Researcher: The target is an Hpt domain protein from an unclassified Methyloversatilis: MPPDSDIAANPVIDAVRIDDLRALLGDALDDILRTWLEDAPAGLAAARRAGQAGEPDALIKAIHGVKGSAGNVGAIELSEVSGVLERRLKRADPALDLDAELTRLDTCYTRAACHIRTLIRS

The starting nanobody is: QVQLVESGGGLVQPGGSLRLSCAASGFTVSDYLMTWVRQAPGKGPEWIAVILLSIPVPRTDSTKGRFTISRDNAKNTLYLQMTSLKPEDTALYYCAKDALRRRPTFYRGPGTQVTVSS

Backbone model:
Amino acid sequence: MPPDSDIAANPVIDAVRIDDLRALLGDALDDILRTWLEDAPAGLAAARRAGQAGEPDALIKAIHGVKGSAGNVGAIELSEVSGVLERRLKRADPALDLDAELTRLDTCYTRAACHIRTLIRS
Amino acid sequence: QVQLVESGGGLVQPGGSLRLSCAASGFTVSDYLMTWVRQAPGKGPEWIAVILLSIPVPRTDSTKGRFTISRDNAKNTLYLQMTSLKPEDTALYYCAKDALRRRPTFYRGPGTQVTVSS
């Protein structure tokens, strides 16, 4: 488990970004949030499959996708933890426990999803 | 390093069509909220259309049904298809990366001029 100093304590959700997205997108934000809730677990599953298959390029690509989509919808904890993992993978960090890190991402997703479900209005 | 370069503008008659392109480098367009914004002389910016997570969202009533945002991920390029053009659509059109109103800065291109004149 990486030290807490490598990942600053982040709120689960970037409330300012959510407010800005709602102002810009109106009710269409709900469809975007539902799409993210559905797609992010598939991205995490793809990362786990790539890790099990020993495919580092596919693993990095999957983690990059999780980081990007989470940041876009304001799931900043998941986005930042994914970013740290992506950087460690790119430098082939020998201290990396991949299963532990992917479990950490699953936990971050669960927290973000819980919050995001409360934000959907329709 | 981030660059956005718009093209496809020009002079067109009312009722005409144009497709604007925004070629991006230094980042992957599908990873970000991307927008088309227009600015007419003496007016503030108007957010025309947004695409996020592959979901296009038209933003203004004045262009609803006439302008469509899309992207081609293989070319890293954003598009704005404009139809039924009106003189009121005359403006500088630019694309922007992650352009939310409360952010102090965002990346945009220099824009492409669209002039609709009879």

Where do they meet?

Modeller: On a mostly helical surface. Numbering sequentially along each chain, the binder's CDR2 covers target Leu24, Leu25 and Ile32, CDR1 reaches His64 and Asn72, and CDR3 faces Arg17 and Asp20. All structures and binding effects here are computed, not measured.

Researcher: Binder Leu52 touches target Ile32 and Asn72, Arg59 holds Leu24 and Leu25, and Leu100 lies against Arg17 and Asp20. What about Leu52 to Gln, Arg59 to Tyr and Leu100 to Arg together?

Modeller: This variant is expected to reduce affinity sharply. No reliable pose emerges. Burying a polar glutamine or placing positive charge near target Arg17 could be costly, but the effects cannot be separated.

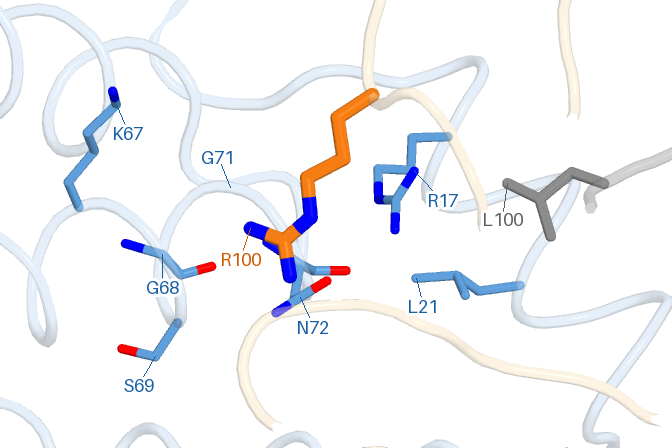
Leu100 to Arg, overlaid on the parent's pose near target Arg17 and Asn72, with the old side chain gray, the new orange and target residues blue. Throughout, dashed lines are the polar contacts of just the one model drawn; the description keeps to bonds found in a majority of the models.

Researcher: And Leu100 to Gly alone, at that contact with target Arg17 and Asp20?

Modeller: It is predicted to impair binding. Glycine only grazes Arg17, and binder Val50 and Arg102 lose some packing, so leucine's bulk probably helps seat the binder.

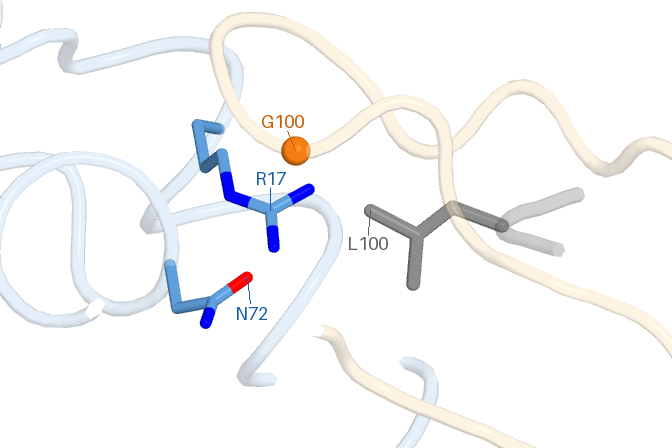
Leu100 to Gly near target Arg17 and Asn72, with the parent overlaid on the new pose.

Researcher: Binder Arg102 forms a salt bridge with target Asp20. Suppose Arg102 to Tyr accompanies replacements at both those leucines, Leu52 to Tyr and Leu100 to Phe?

Modeller: The calculation strongly disfavors that and gives no dependable pose. The rings may crowd the interface, and tyrosine cannot supply arginine's charge.

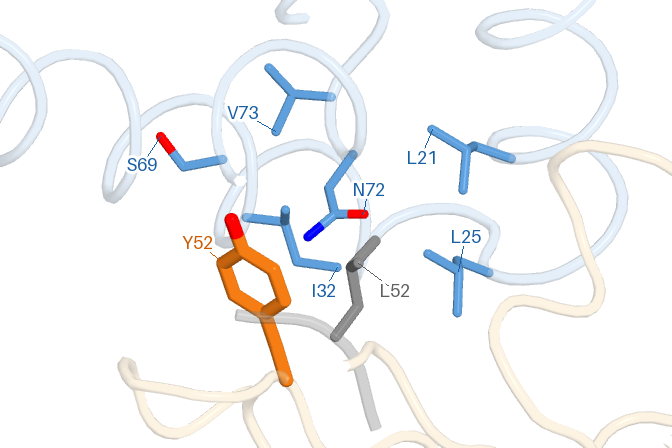
Leu52 to Tyr near target Leu25, Ile32 and Asn72.

Researcher: What about Leu33 to Trp, where the binder has a backbone hydrogen bond to target Asn72?

Modeller: It is expected to hurt badly. The binder's placement becomes uncertain, perhaps because tryptophan is too large to fit while that bond holds.

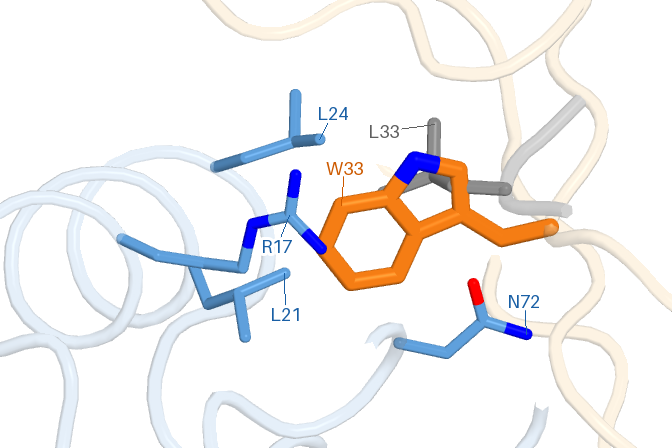
Leu33 to Trp near target Leu21, Leu24 and Asn72.

Researcher: Binder Arg101, in CDR3, has no lasting target contact. What does Arg101 to Phe do?

Modeller: It is predicted to improve binding, and this variant becomes the parent. Phenylalanine makes no lasting contact either, so contacts do not explain the gain. Less positive charge on a loop facing target Arg17 may help.

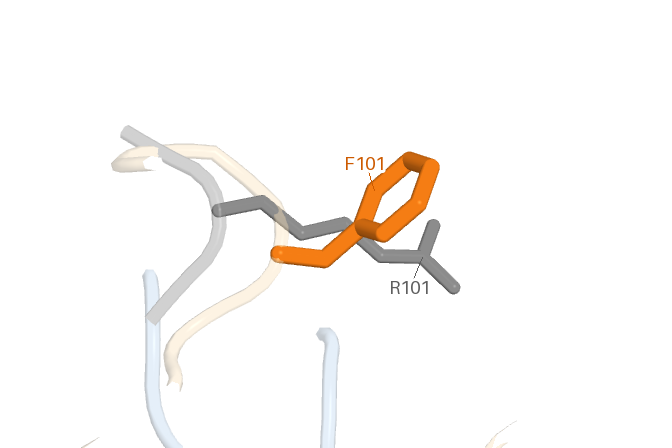
Arg101 to Phe, with no target residue close enough to draw.

Researcher: Binder Pro104 also lacks a steady partner. How does Pro104 to Leu fare?

Modeller: It is expected to enhance affinity and is carried forward. Leucine nestles against target Asp20, Leu21 and Leu24 and makes a backbone hydrogen bond to Asp20. The loop's contacts shift, with binder Phe101 reaching target Arg17 and Arg102 reaching Asp14. Replacing proline frees a backbone NH, which plausibly helps alongside the hydrophobic packing.

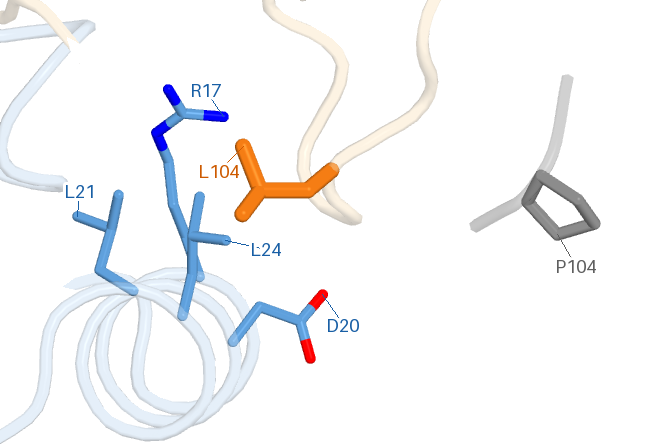
Pro104 to Leu near target Asp20, Leu21 and Leu24, with the parent overlaid on the new pose.

Researcher: Binder Asp98 forms a salt bridge with target Arg17. What about Asp98 to Gly?

Modeller: Binding is predicted to be greatly impaired. Glycine has no stable contact, and binder Arg102 lets go of target Asp14. The bridge may therefore also organize CDR3.

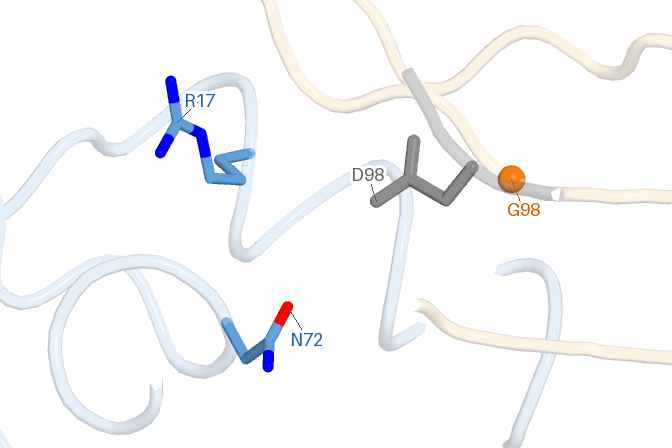
Asp98 to Gly near target Arg17 and Asn72.

Researcher: Binder Asp31 hydrogen-bonds to target His64 and Asn72, while Tyr32 brushes Asn72. What if Asp31 to Ala and Tyr32 to Met join Asp98 to Ser at that bridge?

Modeller: The combination is heavily disfavored by the calculation. Ala31 keeps the backbone bond to Asn72 but loses His64, Met32 still brushes Asn72, and Ser98 only skims Arg17 and Asn72. Either lost carboxylate could matter.

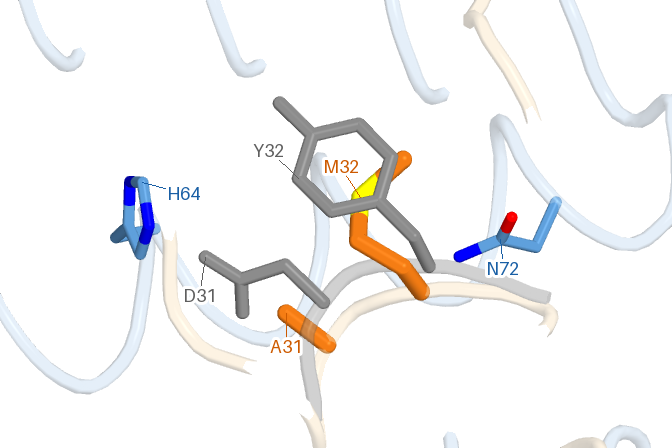
Asp31 to Ala and Tyr32 to Met near target His64 and Asn72.

Researcher: And Asp98 to Met, a longer side chain opposite target Arg17?

Modeller: A large reduction in affinity is expected. Methionine makes only glancing contact with target Leu24, and the bridge disappears. With glycine and serine, this suggests the position needs negative charge more than bulk.

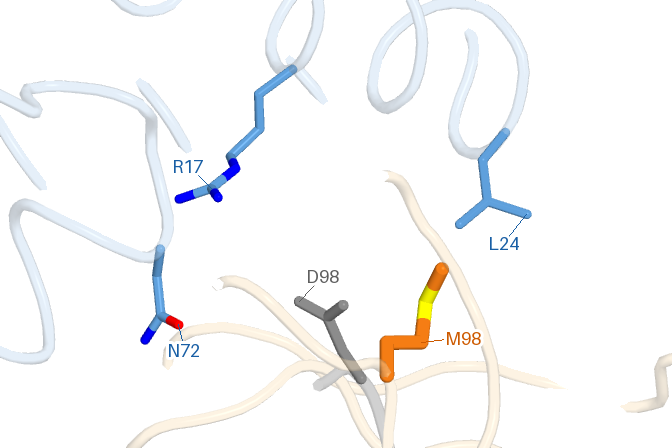
Asp98 to Met near target Arg17, Leu24 and Asn72.

Researcher: In CDR2, Val50 rests on target Leu24 and Leu25. What happens with Val50 to Tyr?

Modeller: It is expected to hurt considerably. Tyrosine reaches both leucines, but binder Leu33, Trp47 and Arg59 lose their packing against Leu24. The ring probably pushes its neighbours away.

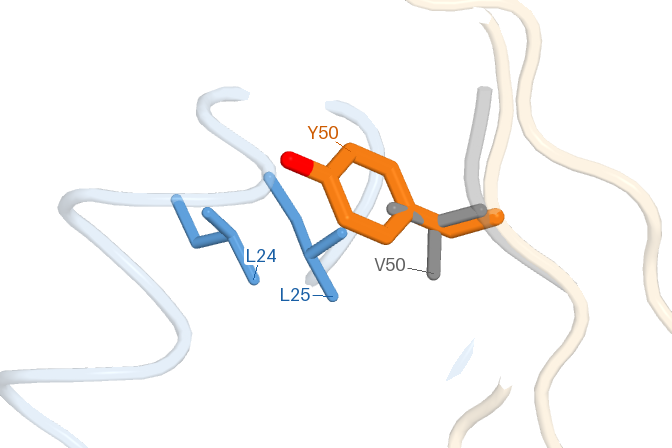
Val50 to Tyr near target Leu24 and Leu25.

Researcher: Binder Val57 touches target Leu25 and Ala28. Consider Val57 to Tyr, with Asp31 to Thr at the His64 bond and Arg59 to Tyr at the Leu24 contact.

Modeller: That is predicted to impair binding severely. Thr31 loses the hydrogen bonds, and Tyr57 keeps only Ala28. Tyr59 preserves the packing on Leu24 and the bond to its backbone, although binder Val50 loses Leu24. No single replacement can take the blame.

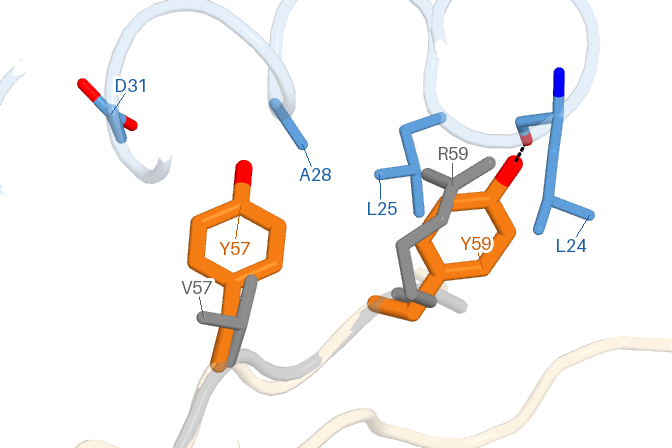
Arg59 to Tyr and Val57 to Tyr near target Leu24, Leu25 and Ala28, with the parent overlaid on the new pose.

Researcher: In the parent, Arg103 forms a salt bridge with target Asp20. What about Arg103 to Pro?

Modeller: The calculation disfavors it. Proline scarcely reaches target Val16 and Asp20, and binder residues 100, 101 and 104 each lose contact at some point. Its rigid backbone may distort the loop.

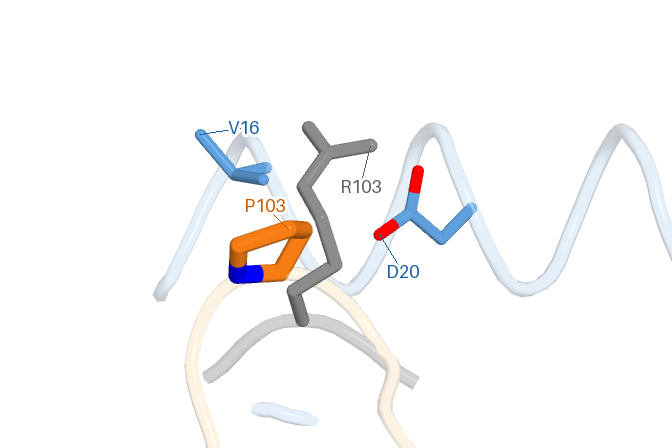
Arg103 to Pro near target Val16 and Asp20.

Researcher: And Val57 to Tyr by itself, over target Leu25 and Ala28?

Modeller: It is expected to reduce affinity. Tyrosine leaves Leu25 and lies on target Ala28, Asp31 and Ile32, while binder Ile55 loses Ile32. Compact valine seems to share this surface better.

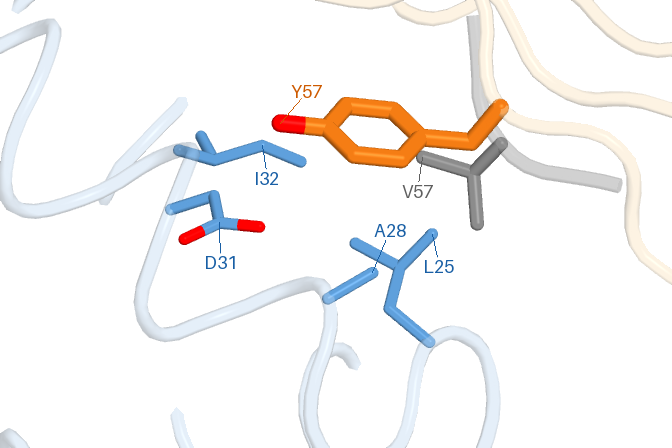
Val57 to Tyr near target Leu25, Ala28, Asp31 and Ile32.

Researcher: What about Leu104 to Ile, where the binder meets target Asp20, Leu21 and Leu24?

Modeller: Predicted affinity falls steeply. Isoleucine holds none of those contacts, and others along CDR3 disappear too. Branching next to the backbone may prevent the fit leucine achieves.

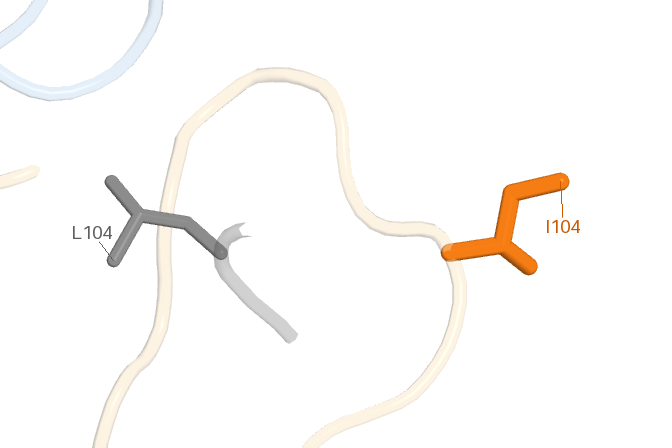
Leu104 to Ile, with the parent overlaid on the new pose and no target residue close enough to draw.

Researcher: Binder Leu52 touches target Ile32 and Asn72, Pro58 has no regular partner, and Phe101 has a backbone bond to Arg17. How about Leu52 to Ile, Pro58 to Tyr and Phe101 to Glu?

Modeller: Together they are favored by the calculation and enter the parent. Contacts at all three positions stay the same, leaving the gain unexplained. Glutamate might complement target Arg17, but no variant isolates it.

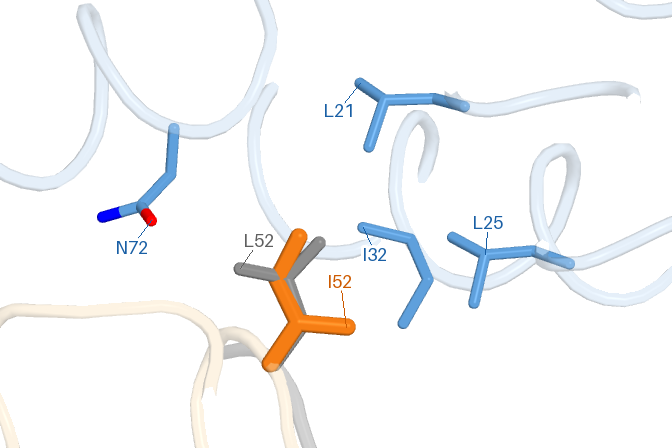
Leu52 to Ile near target Leu25, Ile32 and Asn72.

Researcher: Binder Arg103 now lies against target Val16 while pairing with Asp20. What does Arg103 to Ser do?

Modeller: Predicted binding is essentially unchanged, and the parent keeps arginine. Serine only brushes target Val16, Arg17 and Asp20, and binder Glu101 loses its bond to Arg17. This salt bridge appears dispensable, suggesting that proline's penalty comes from backbone geometry.

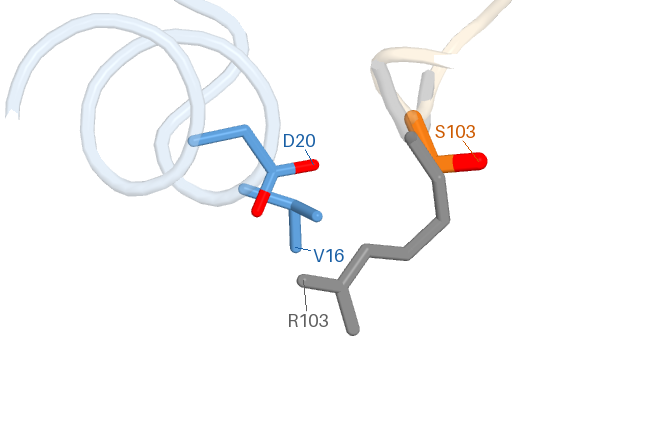
Arg103 to Ser near target Val16 and Asp20.

Researcher: Which design comes out best overall?

Modeller: The one carrying Leu52 to Ile, Pro58 to Tyr, Arg101 to Glu and Pro104 to Leu. Its interface is confidently modelled, and it is predicted to bind far better than the start: QVQLVESGGGLVQPGGSLRLSCAASGFTVSDYLMTWVRQAPGKGPEWIAVIILSIPVYRTDSTKGRFTISRDNAKNTLYLQMTSLKPEDTALYYCAKDALERRLTFYRGPGTQVTVSS

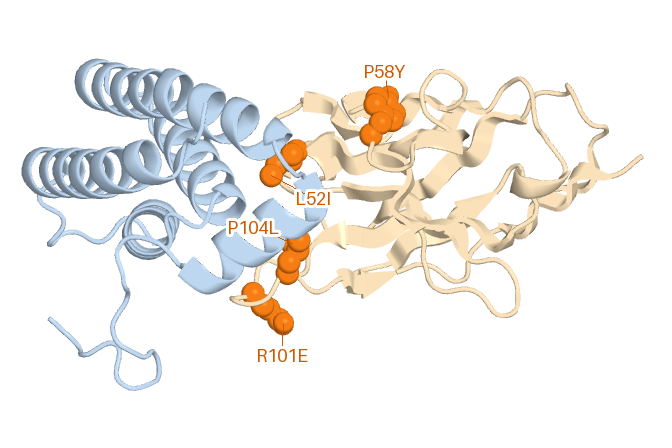
The final complex, with the target pale blue, the binder pale orange and side chains differing from the start as orange spheres.

Researcher: What does this target want from a binder?

Modeller: The predictions favor closely fitting hydrophobic side chains over target Leu21, Leu24, Leu25 and Ile32: binder Leu33, Val50, Val57, leucine or isoleucine at 52, and leucine specifically at 104. Binder Trp47, Leu53, Ile55 and Arg59 complete that surface.

They also favor an acidic residue at binder position 98 opposite target Arg17 and, less certainly, binder Asp31 opposite target His64. Binder position 101 fares better without arginine, while 103 accepts arginine or serine. They argue against the large aromatic replacements at 33, 50 and 57, glycine at 100, proline at 103 or 104, and isoleucine at 104.